Q: The target is a bacterial NIL domain-containing protein: MKRKVYLTFPEKQVTEAIICDMYDQFKVKFNIRSASVNETVGLMAVELEGPDEKVTQAMKFFQSRGLKVEPIEMSVIEG

The starting antibody Fv, with VH and VL each numbered sequentially, is: VH: EVQLLESGGGLVQPGGSLRLSCAASGFTISNSDMSWVRQAPGKGLEWVSSISFILGNTYYADSVKGRFTISRDNSKNTLYLQMNSLRAEDTAVYYCARGYSREDSGNPGLTVWGQGTTVTVSS VL: QAVLTQPASLSASPGASASLTCTLRSGYKVGDDVIYWYQQKPGSPPQYLLRYFSDSIKQQGSGVPSRFSGSKDASANAGILLISGLQSEDEADYYCMIDDDVDYVFGGGTKLTVL

Modelled complex:
Amino acid sequence: MKRKVYLTFPEKQVTEAIICDMYDQFKVKFNIRSASVNETVGLMAVELEGPDEKVTQAMKFFQSRGLKVEPIEMSVIEG
Amino acid sequence: EVQLLESGGGLVQPGGSLRLSCAASGFTISNSDMSWVRQAPGKGLEWVSSISFILGNTYYADSVKGRFTISRDNSKNTLYLQMNSLRAEDTAVYYCARGYSREDSGNPGLTVWGQGTTVTVSS
Amino acid sequence: QAVLTQPASLSASPGASASLTCTLRSGYKVGDDVIYWYQQKPGSPPQYLLRYFSDSIKQQGSGVPSRFSGSKDASANAGILLISGLQSEDEADYYCMIDDDVDYVFGGGTKLTVL
């Protein structure tokens, strides 16, 4: 399964360690598709690849470590 | 001190409309995810809607999709909930709450709450 | 079909401990989710207590006494809020919550009575 998400992070270096910890636990492939880092915001568009259950676990793990995770392909139709 | 203050609640007939406001002070609303959570009389908490601060994405509970619209005005530091086509089951106290915030070291969850504003939908 | 199920009520004596459960529906694994806990007293908004993912990934809310703690029971698929040394002011409604994808989902709440 491939799942595209936005990650919002407070600090790039901490985020890199969290990604390493995720891979150690879940073996989900992590691909950066774009990144925007400025003085106020860290935002990264990433693709997660692996078994469905493991990809879901990886996303929840990111949330547990204080990253904001938003699905790219899940949009509000009304709003 | 970080505070959220809801207003705009009241009595409205079924099918009517109402706009809730949540004035934020002590922090900048554009640095935070914001949510509406409601509580019907004698019942539990129900998440209603959220808006993300970086992307501006909006999210809604199925029970309100197509009827409610969350928005914000950063210049007024205020969150809104436009409620249309109101039903009796929308009767509740409506809370605004701050979630993930750059100003709170990225703490997820709903960690700051307002006092609530009461909406009653009745003939 | 509720995602989070909490018992409607629980009673315990002053000074004792109360263990409040938050059971996840089949299809969810408690080990995968951060469990958030809130306290609500009559006429007041909810107040954040704590969140628990694991013993190494948890956070106590500001000003929340250490006698409130979180844990998980994987065999029951449940998050647990433990309140030790119960005091009369702990009498309140307690809600669990998870961040389910883009939705927040609350349990139905437990009314804790301190007799």

A: All structures and outcomes here are predictions from a model, untested by experiment.

Q: What does editing VH proline 108 to asparagine do?

A: This CDR-H3 proline only grazes target Gln63. The edit is predicted to strengthen binding greatly, and the mutant becomes the working design. VH Asn108 hydrogen-bonds to the backbone of target Leu67, which proline's side chain cannot do, and that probably explains the gain.

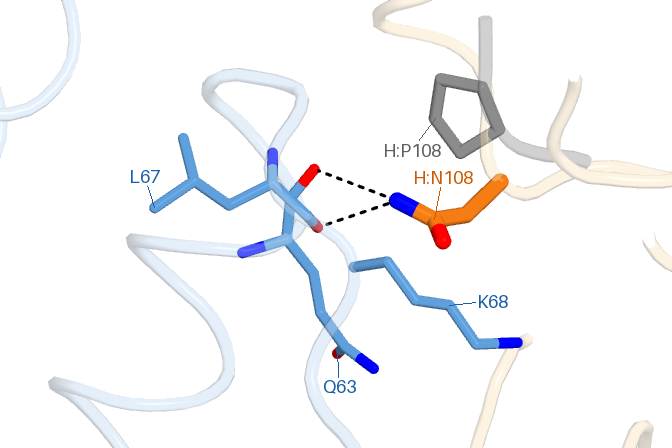
VH proline 108 (gray) to asparagine (orange), with target Gln63, Leu67 and Lys68 in blue. Only one of the repeated predictions is pictured each time, with dashes for its possible hydrogen bonds; the text counts only contacts that most of the models share.

Q: And VL aspartate 33 to arginine?

A: The aspartate, in CDR-L1, forms a salt bridge with target Lys60. The mutant scores far below the working design and is dropped. Arginine still lies against the lysine, so repulsion between positive charges is the likely cause.

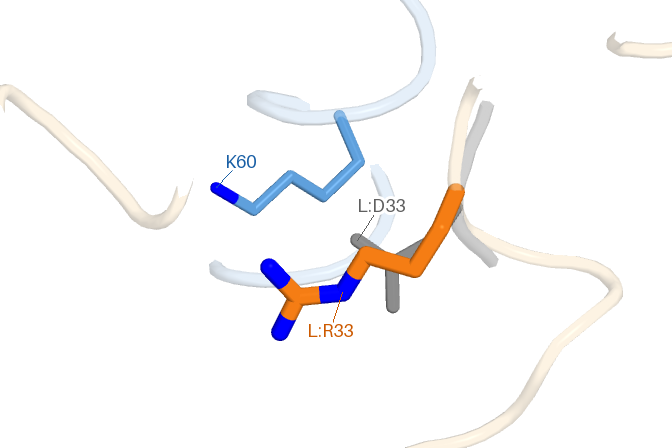
VL aspartate 33 to arginine, beside target Lys60.

Q: What about VH arginine 102 to histidine?

A: This CDR-H3 arginine hydrogen-bonds to target Thr40 and rests against it and Val41. The edit is predicted to be neutral, so arginine stays. Histidine touches both residues and bonds to the Thr40 backbone, apparently an adequate substitute.

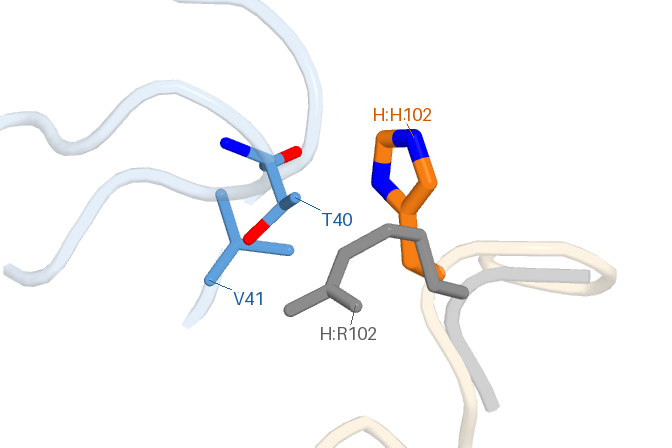
VH arginine 102 to histidine, with target Thr40 and Val41.

Q: How does VH aspartate 33 to glutamate fare?

A: The aspartate, in CDR-H1, pairs with target Lys68. The edit is predicted to be deleterious and is not kept. The salt bridge survives, but the antibody shifts and VH Asn108 loses its bond to target Leu67. Accommodating the longer side chain may pull the other loops out of register.

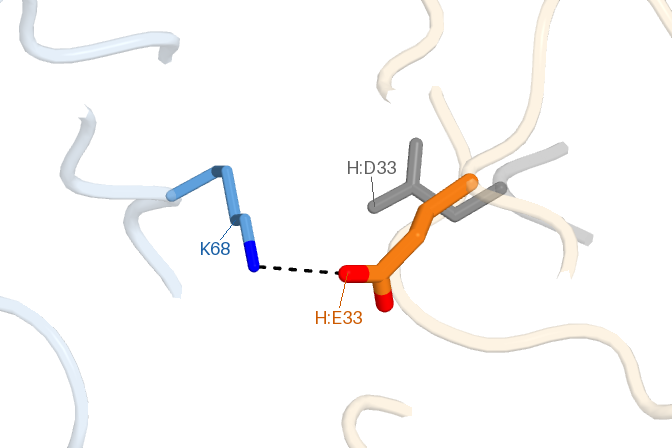
VH aspartate 33 to glutamate, beside target Lys68.

Q: Suppose VH arginine 102 to alanine comes with VL aspartate 33 to tyrosine?

A: The arginine contacts target Thr40 and Val41, and the aspartate pairs with target Lys60. The mutant scores level with the working design, and neither edit is adopted. Alanine still touches Thr40, tyrosine lies against Lys60, and VL Asp101 picks up a salt bridge to that lysine. This may compensate, though the two edits' effects cannot be separated.

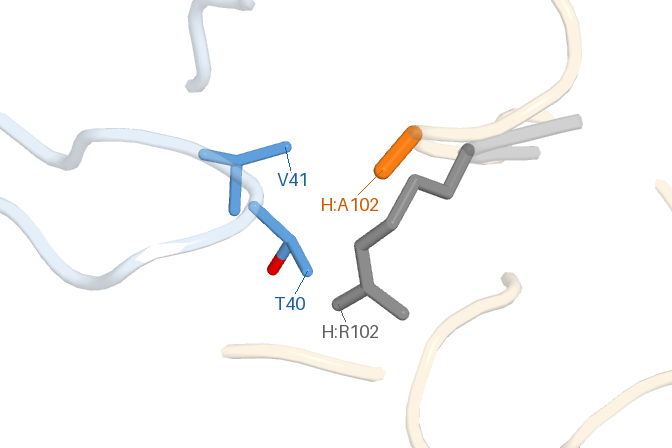
VH arginine 102 to alanine, with target Thr40 and Val41.

Q: What happens with VH tyrosine 59 to lysine?

A: This CDR-H2 tyrosine hydrogen-bonds to target Glu70. The edit is predicted to weaken binding, so tyrosine remains. Lysine finds no stable partner, the antibody moves, and VL Val102 leaves target Pro71. A complementary charge seems no replacement for a well-placed hydroxyl.

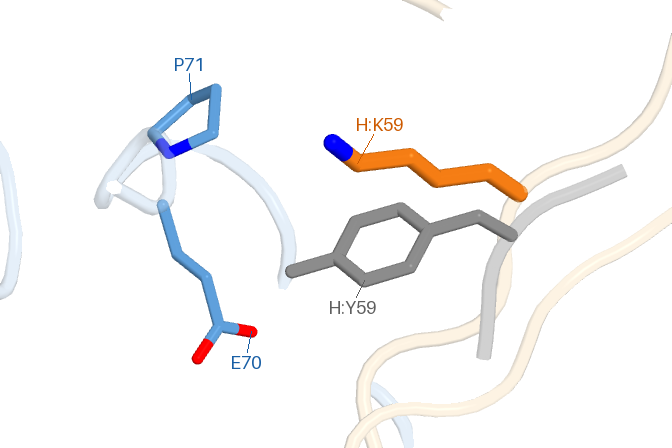
VH tyrosine 59 to lysine, with target Glu70 and Pro71.

Q: And VH asparagine 108 to threonine?

A: Asparagine bonds to the backbone of target Leu67. The mutant scores below the working design and is set aside. Threonine touches target Gly66 but lacks that bond, and hydrogen bonds from other binder residues to target Gly66, Thr40 and Gln63 also disappear. It is probably too short to stand in for the amide.

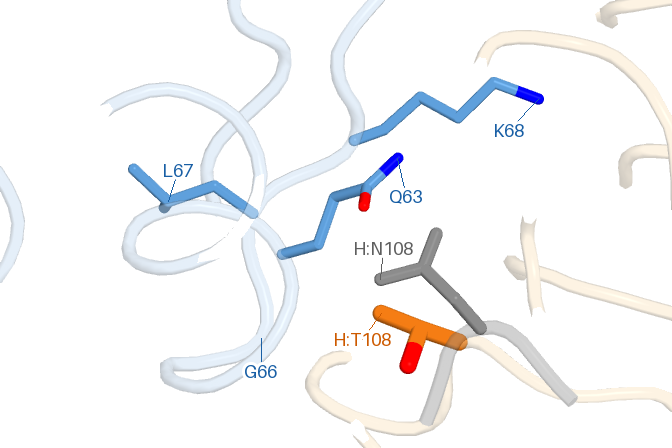
VH asparagine 108 to threonine, near target Gly66 and Leu67.

Q: What of VH serine 52 to alanine together with VL aspartate 33 to arginine?

A: The serine, in CDR-H2, hydrogen-bonds to target Glu70, while the aspartate pairs with target Lys60. The combination is predicted to be strongly deleterious and is discarded. The antibody cannot be placed reliably, so its contacts are unknown. The arginine was very costly alone and could account for this, leaving the alanine's effect unclear.

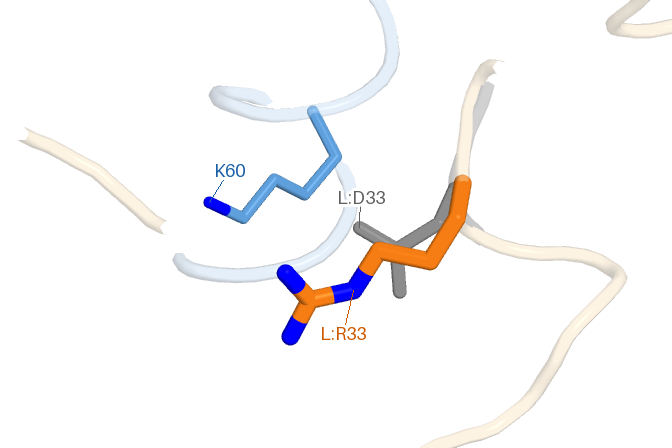
VL aspartate 33 to arginine in the double mutant, with target Lys60.

Q: How about VH leucine 55 to isoleucine?

A: This CDR-H2 leucine sits against target Tyr6, Leu43 and Glu70. Predicted binding is essentially unchanged, and leucine stays. Isoleucine meets the same residues, suggesting that this patch accepts either hydrophobic shape.

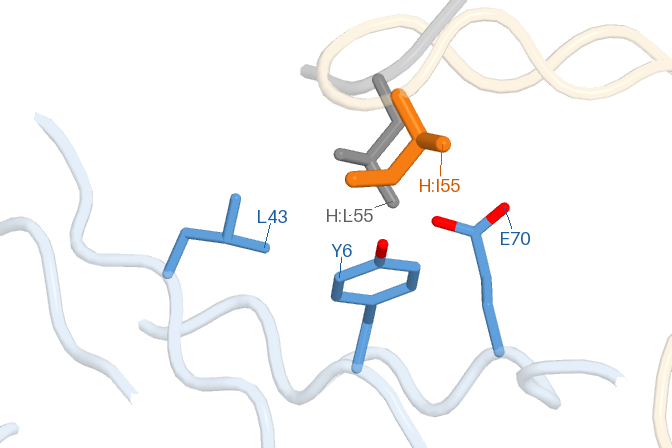
VH leucine 55 to isoleucine, with target Tyr6, Leu43 and Glu70.

Q: What does VH serine 105 to tyrosine do?

A: The serine, in CDR-H3, just brushes target Pro10. The edit is predicted to be neutral and is not carried forward. The ring settles against Pro10, and VH Tyr100 gains contact with target Leu67. The contacts do not explain why this extra packing brings no benefit.

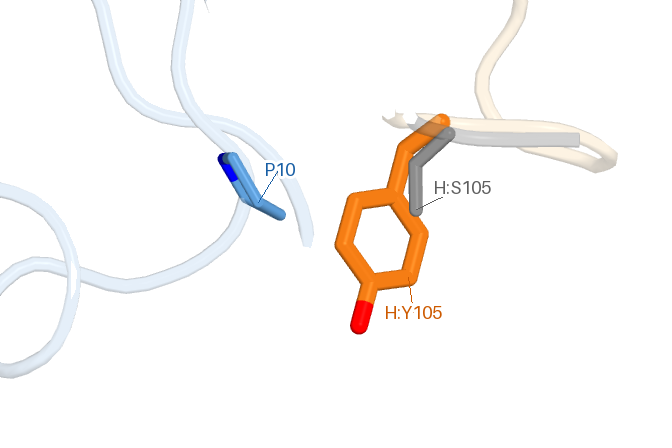
VH serine 105 to tyrosine, beside target Pro10.

Q: And VH asparagine 108 to tyrosine?

A: This replaces the amide that bonds to target Leu67. The mutant scores far below the working design, which keeps asparagine. No dependable binding arrangement emerges; plausibly, the ring is too bulky so near the target backbone.

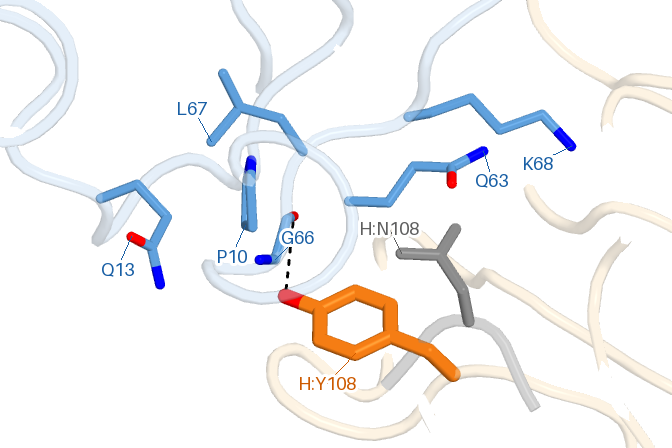
VH asparagine 108 to tyrosine, with target Gln63, Gly66, Leu67 and Lys68.

Q: What if VH isoleucine 54 to leucine accompanies VH asparagine 108 to tyrosine?

A: The isoleucine, in CDR-H2, covers target Val41 and Leu43, and the asparagine bonds to target Leu67. The pair is predicted to weaken binding greatly and is dropped. Leucine touches only Leu43, while tyrosine lies on target Gly66 and bonds to the backbone of target Ser64 instead. Given its result alone, tyrosine is probably the main liability.

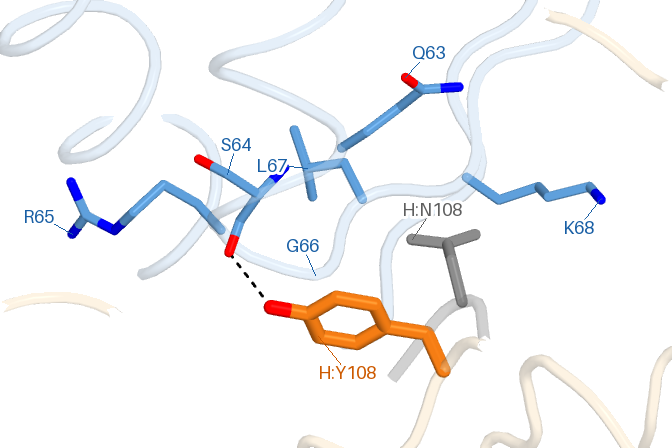
VH asparagine 108 to tyrosine in the double mutant, near target Ser64, Gly66 and Leu67.

Q: How does VH tyrosine 100 to glycine turn out?

A: This CDR-H3 tyrosine bonds to the backbone of target Gly66 and leans on target Lys68. The edit is predicted to be highly deleterious, so tyrosine is retained. Glycine makes no lasting contact, and the antibody shifts. Losing the ring likely removes an anchor and may loosen the loop.

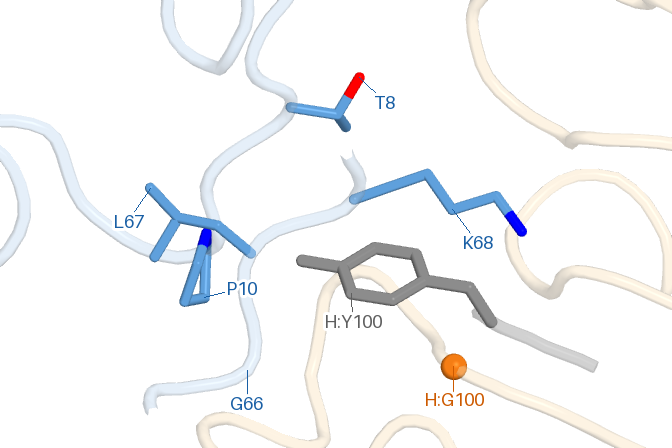
VH tyrosine 100 to glycine, with target Gly66, Leu67 and Lys68.

Q: What about VH isoleucine 54 to valine plus VL aspartate 99 to leucine?

A: The isoleucine contacts target Val41 and Leu43, and the aspartate, in CDR-L3, hydrogen-bonds to target Gln63. The pair is predicted to be beneficial, and both edits enter the working design. Valine keeps the same partners, and leucine rests against Gln63. VH Tyr100 also gains contact with target Leu67, while VH Arg102 trades a hydrogen bond to target Thr40 for one to the backbone of target Glu39. Leucine may be easier to bury than a charge, or valine may fit better, but neither is assessed alone.

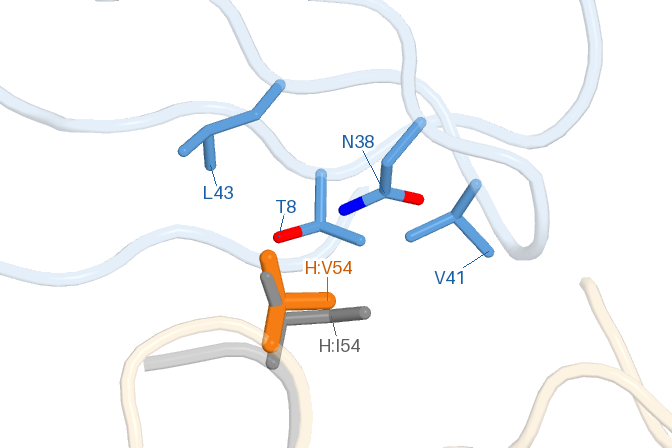
VH isoleucine 54 to valine, with target Val41 and Leu43.

Q: And VH asparagine 31 to proline?

A: This CDR-H1 asparagine scarcely reaches target Thr40. The mutant scores about the same as the working design and is not adopted. Proline has no persistent contact, VH Tyr100 leaves target Leu67, and VH Arg102 loses its bonds to the backbone of target Glu39 and Thr40. Those contacts may contribute little.

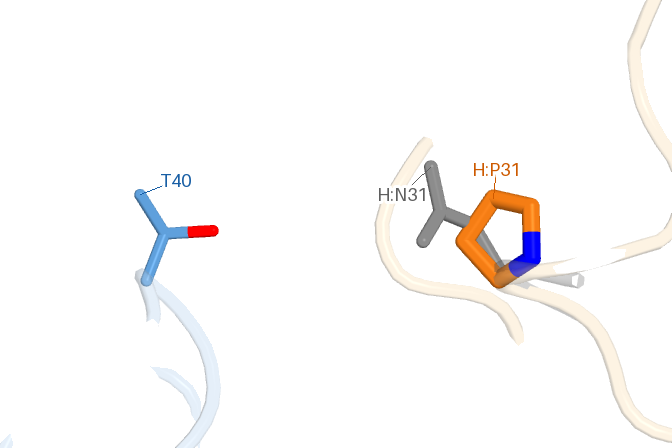
VH asparagine 31 to proline, near target Thr40.

Q: Which design is best overall?

A: The one combining VH proline 108 to asparagine, VH isoleucine 54 to valine and VL aspartate 99 to leucine. It scores far above the start, and its interface is predicted with moderate confidence.

Its sequence is: VH: EVQLLESGGGLVQPGGSLRLSCAASGFTISNSDMSWVRQAPGKGLEWVSSISFVLGNTYYADSVKGRFTISRDNSKNTLYLQMNSLRAEDTAVYYCARGYSREDSGNNGLTVWGQGTTVTVSS VL: QAVLTQPASLSASPGASASLTCTLRSGYKVGDDVIYWYQQKPGSPPQYLLRYFSDSIKQQGSGVPSRFSGSKDASANAGILLISGLQSEDEADYYCMILDDVDYVFGGGTKLTVL

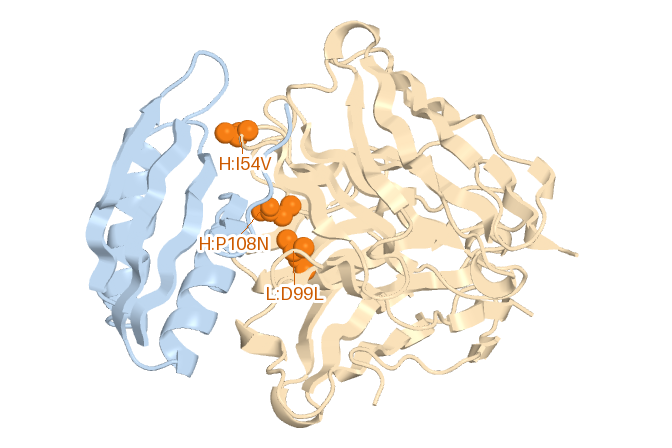
The final complex, with the target pale blue, the binder pale orange and side chains that differ from the start as orange spheres.

Q: What does this target want from a binder?

A: The predictions favor side chains that hydrogen-bond to the target backbone at Gly66 and Leu67: tyrosine at VH 100 and asparagine at VH 108. They also favor a short acid at VH 33 for target Lys68, and tyrosine at VH 59, which joins VH Ser52 and Asn57 around target Glu70. Aliphatic residues at VH 54 and 55 cover target Tyr6, Val41 and Leu43, with VH Val54 and VL Leu99 favored as a pair.

VH 31, 55, 102 and 105 appear to tolerate the substitutions tried. The predictions argue against a positive charge at VL 33 facing target Lys60, glutamate at VH 33, lysine at VH 59, glycine at VH 100, and proline, threonine or tyrosine at VH 108.